A lone tryptophan sits in a loop of the binding site on this target, an aminoglycoside 6'-N-acetyltransferase from Bacillaceae. Its partner is a 90-residue minibinder. All structures and outcomes here are computed predictions, plausible but untested by experiment.

Target sequence: MIYQTGPLSVRLLKRSDNLLLQKWLSDPAVLEFYEGRDRPFDLKSVNQKFFDRDDGVKRCLVEYEGAGIGYIQFYELDEETRELYGYSDFIGTVYGTDQFISETEYWNKGIGTLLVKAMADYLLHKKQAGNADYT

Starting binder: QPLLGFPNNLKGGIQPFILIFIDPDSGTYIIILPVDDDDDDEDELIELAEELLEEIVESLKKRNPGIKIVNPKVTKEDNNLVLEFKVVPQ

The binder's first strand pairs with a target strand, with I18, I20 and I22 making backbone hydrogen bonds to target T97, Y95 and T93. Its helix lies against target K117, D121 and H125. Each mutant is built from and compared with the current lead, initially this design.

What happens with F to Y at position 17 and T to F at position 28? Predicted affinity falls sharply. In the first strand, either ring at 17 only grazes target T97 and D98. In the second, position 28 loses a faint contact with target F90. The binder shifts, but these small local changes do not explain the drop.

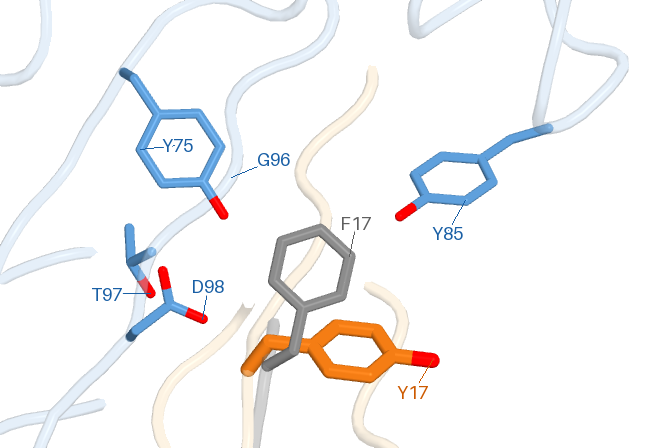
F to Y at position 17 near target T97 and D98, with the old side chain gray, the new one orange and target residues blue. Throughout, dashed lines are the polar contacts of just the one model drawn; only those that persist from model to model count as bonds in the text.

How does I to F at position 14 fare? This mutant is expected to be a stronger binder and becomes the current lead. The isoleucine, in the first strand, had no stable partner, whereas phenylalanine rests against target F33, F100 and W107. Its broad ring probably reaches an aromatic cluster that the shorter side chain could not.

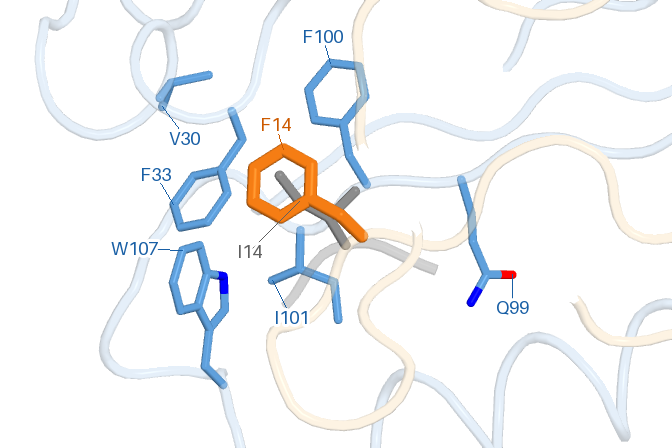
I to F at position 14, with target F33, F100 and W107.

What follows from F to G at position 6 and S to Y at position 59? Computed binding goes down. Glycine strips the binder's loop of a ring that touched target V30, F33, Y34 and F100. On the helix, tyrosine trades serine's hydrogen bond to target D121 for one to T5, and lies against K117, A118 and D121. Lost aromatic packing is a likely cause, though neither swap is tested alone.

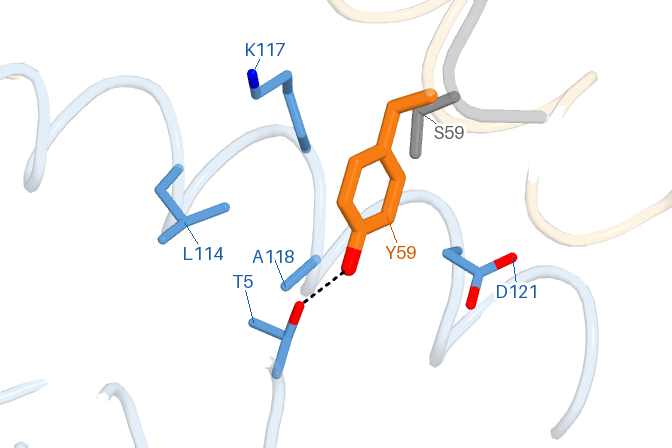
S to Y at position 59 near target T5, K117 and D121, with the old binder laid onto the new pose.

What does F to P at position 21 do? Predicted affinity decreases. Proline still meets target Y87 and F90 but misses V94, and backbone bonds to target Q99 and T97 disappear farther along. Being small and lacking an amide hydrogen, proline probably suits neither this hydrophobic patch nor the strand.

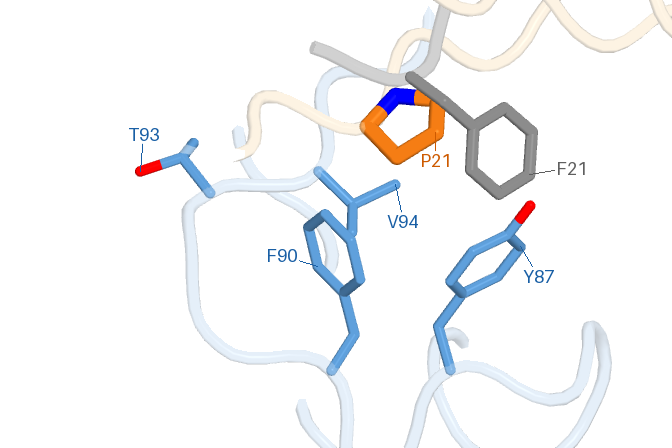
F to P at position 21, with target Y87, F90 and V94.

What about L to Y at position 52 with I to W at position 56? This is expected to be a much weaker binder. On the helix, position 52 exchanges target V116 for T113, while tryptophan adds contact with target D121 and a hydrogen bond to the K117 backbone. Backbone bonds to target E35 and Q99 are lost, suggesting that the added bulk displaces the binder.

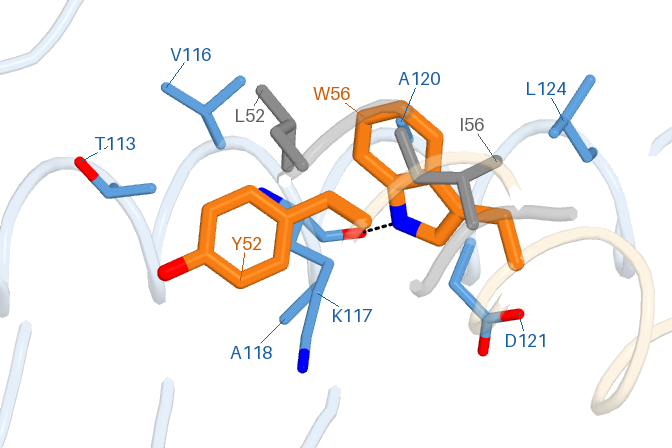
L to Y at position 52 and I to W at position 56, with target T113, K117 and D121.

Where do L to I at position 3 and Q to F at position 15 lead? Together they are expected to hurt. The loop leucine touched target Y71, Q73, D98 and F100, and isoleucine holds none of them. Phenylalanine reaches target G112, T113 and V116 but loses glutamine's backbone pairing with Q99. Either loss could be responsible.

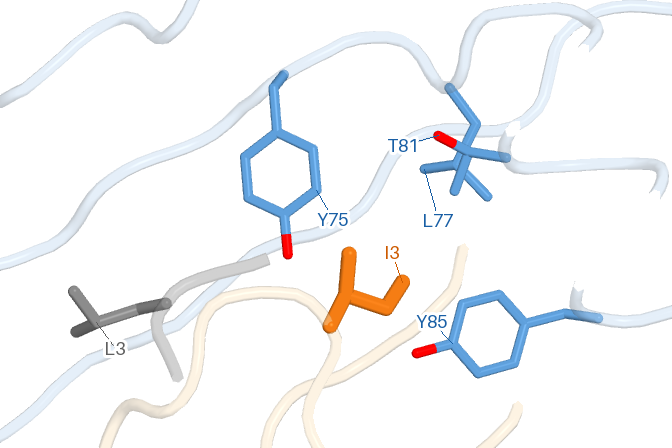
L to I at position 3 near target Y75, L77 and Y85, with the old binder laid onto the new pose.

What is the effect of F to H at position 17? Predicted affinity is about unchanged, so the current lead stays. Histidine gives up contact with target Y85 but keeps the backbone bonds to T97 and D98. The backbone seems to matter more here than the phenyl ring.

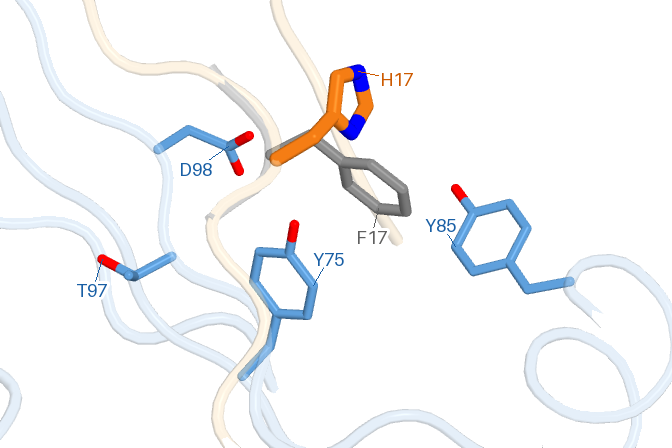
F to H at position 17, with target Y85, T97 and D98.

How do I to M at position 18 and F to A at position 21 perform? Computed binding goes down. Methionine adds target M119 to the existing T97 and V116 contacts, while alanine loses V94. Binder F17 also loses its pairing with target T97. Proline at 21 brought both losses too, which points toward the missing ring.

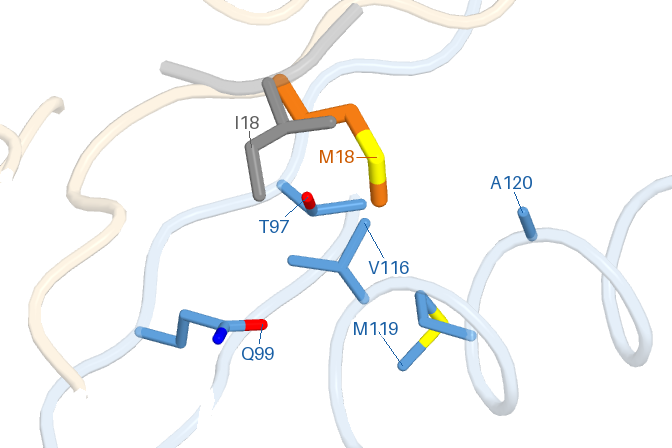
I to M at position 18, with target T97, V116 and M119.

What comes of D to Y at position 23 with I to L at position 56? Predicted affinity decreases steeply. The strand's aspartate sat against the target loop of F90, I91 and G92, but tyrosine finds no lasting contact. Leucine keeps target A120 and exchanges K117 for D121 and L124. Tyrosine may be too large for that loop, though the helix swap could also contribute.

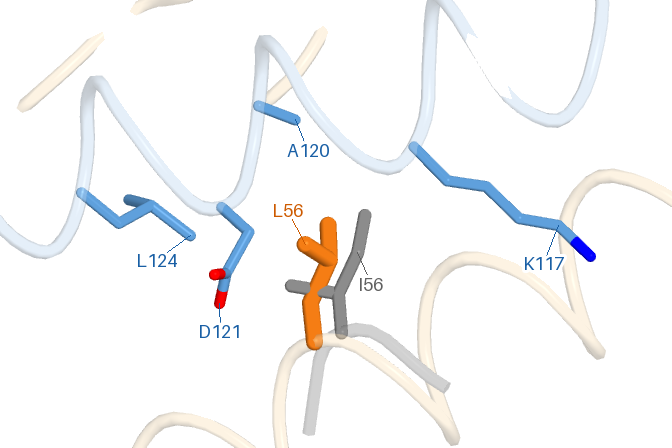
I to L at position 56, with target K117, A120, D121 and L124.

And K to N at position 11 with D to K at position 23? This pair is expected to hurt badly. The binder's loop loses its backbone bond from position 11 to target N108, and lysine at 23 retains F90 but not I91 or G92. A short or acidic residue may suit 23, although both replacements came with another swap.

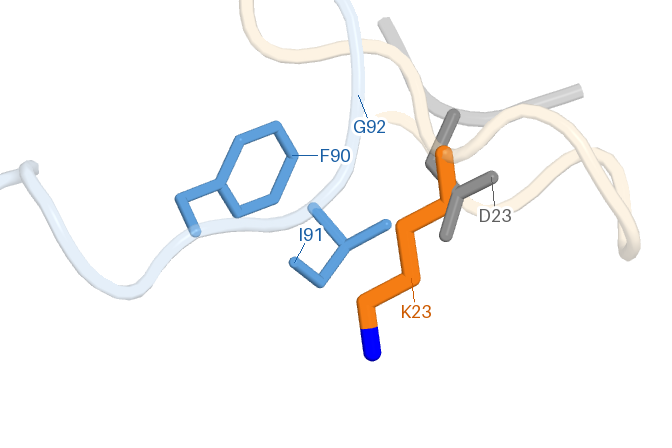
D to K at position 23, with target F90, I91 and G92.

What results from Q to E at position 1 and N to Y at position 9? Predicted affinity falls. Position 1 loses its backbone bond to target Q73, and neither residue at 9 settles on the target. Nearby contacts with target Y71, F100 and E35 also go, so the binder's loop may have loosened.

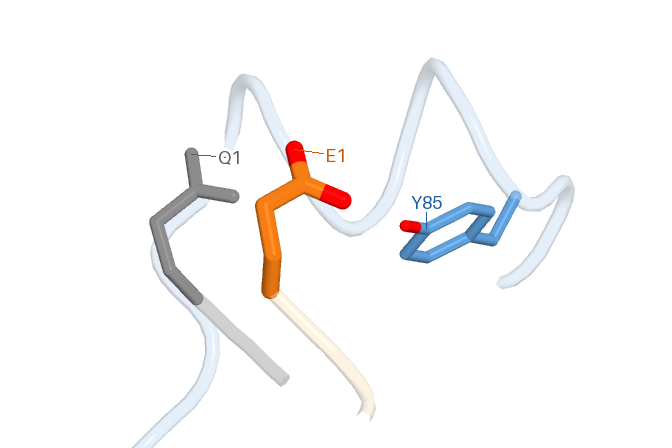
Q to E at position 1, with target Y85.

How does the design respond to G to I at position 13 and Q to T at position 15? It is expected to be a weaker binder. Both strand positions keep their backbone pairing, while isoleucine gains packing against target I101 and W107, and threonine against V116. Binder I22 and L52 lose target L123 and V116 respectively, but the contacts offer no clear explanation.

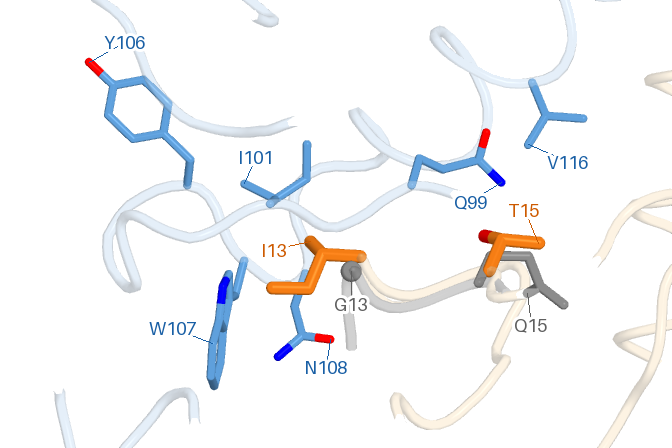
G to I at position 13 and Q to T at position 15, with target Q99, I101, W107 and V116.

What do G to E at position 12 and I to L at position 32 bring? Computed binding holds roughly level, and neither swap is kept. The loop glycine only brushed target W107 and N108, whereas glutamate lies against F33 and W107. Its charge may offset that packing. Position 32, in the second strand, skims target Y87 either way.

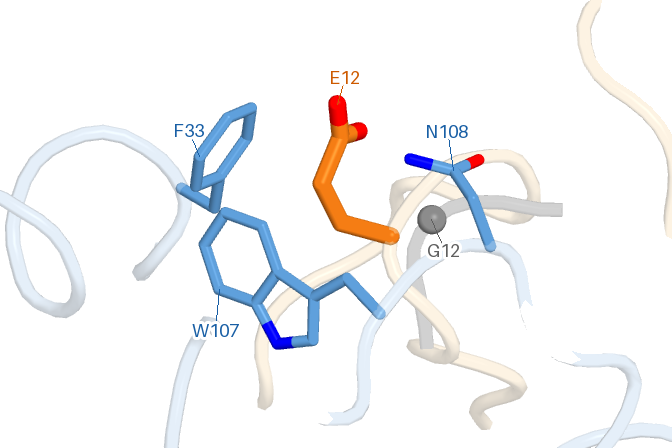
G to E at position 12, with target F33, W107 and N108.

What about K to D at position 11 with G to L at position 12? Predicted affinity rises, and this mutant becomes the current lead. Aspartate preserves the backbone bond to target N108. Leucine nestles against target F33 and W107, and its backbone hydrogen-bonds to W107. A nonpolar side chain plausibly suits these rings better than glutamate did, though the charge reversal at 11 may contribute.

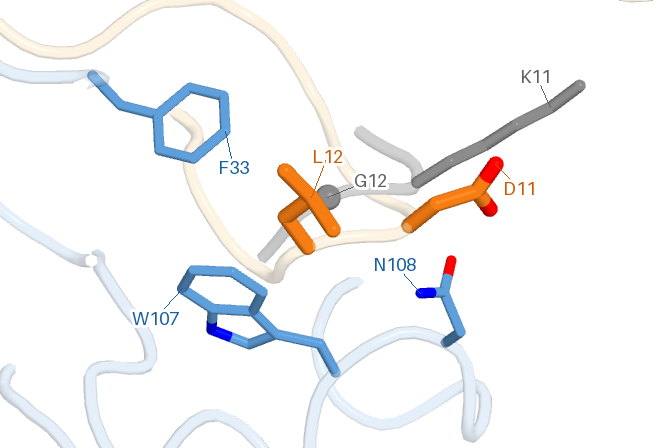
K to D at position 11 and G to L at position 12, with target F33, W107 and N108.

How do P to Q at position 16 and I to V at position 18 fare? Predicted affinity increases, and both swaps join the current lead. Proline made only glancing contact, while glutamine hydrogen-bonds to the backbone of target Q99. Valine keeps the pairing with target T97 but loses isoleucine's packing against T97 and V116. Removing proline may relax the strand, but the two effects cannot be separated.

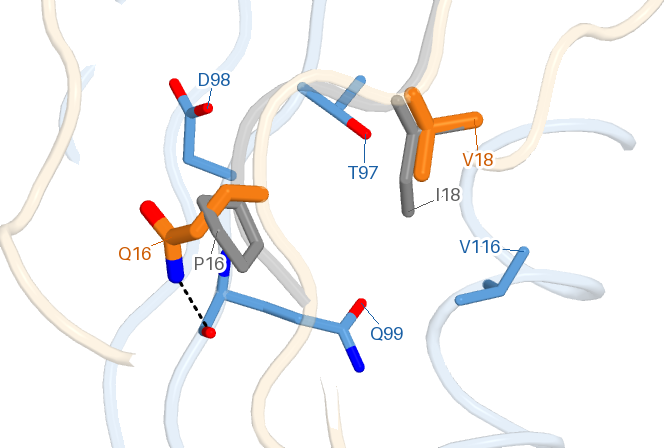
P to Q at position 16 and I to V at position 18, with target T97, Q99 and V116.

What happens with L to F at position 12 and L to F at position 19? Computed binding goes down. Position 12 keeps the same partners, and 19 adds target Y85 and G96 to L77 and Y87. However, binder G13 loses its pairing with target I101 and bonds to Q99 instead. One or both rings may push the strand out of place.

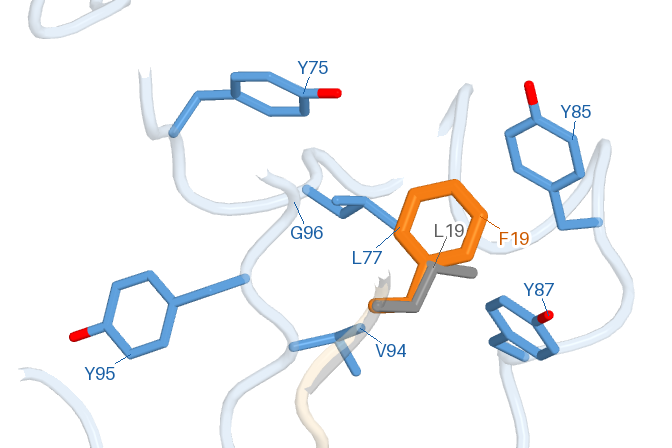
L to F at position 19, with target L77, Y85, Y87 and G96.

The best design overall carries D11, L12, F14, Q16 and V18. Its interface is modelled with confidence, and it is expected to be a much stronger binder than the start.

Its sequence: QPLLGFPNNLDLGFQQFVLIFIDPDSGTYIIILPVDDDDDDEDELIELAEELLEEIVESLKKRNPGIKIVNPKVTKEDNNLVLEFKVVPQ

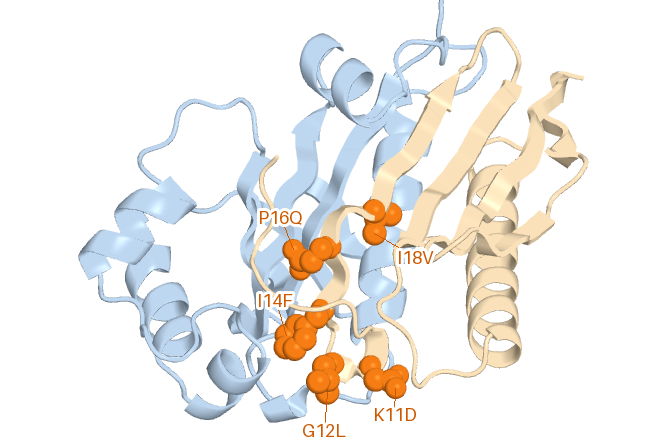
The final complex, with the target pale blue, the binder pale orange and side chains that differ from the start as orange spheres.

For this target, the predictions favor a binder strand from positions 13 to 22 paired with target I101, Q99, T97, Y95 and T93, with glutamine at 16 alongside valine at 18. They favor covering target F33, F100 and W107 with phenylalanine at 14, the only gain traced to a single swap, and probably with phenylalanine at 6 and leucine at 12, next to aspartate at 11. Near target F90, they prefer phenylalanine at 21 and, less certainly, aspartate at 23. They discourage proline at 21, large rings at both 52 and 56, and swaps that gain side-chain contact at the expense of backbone pairing.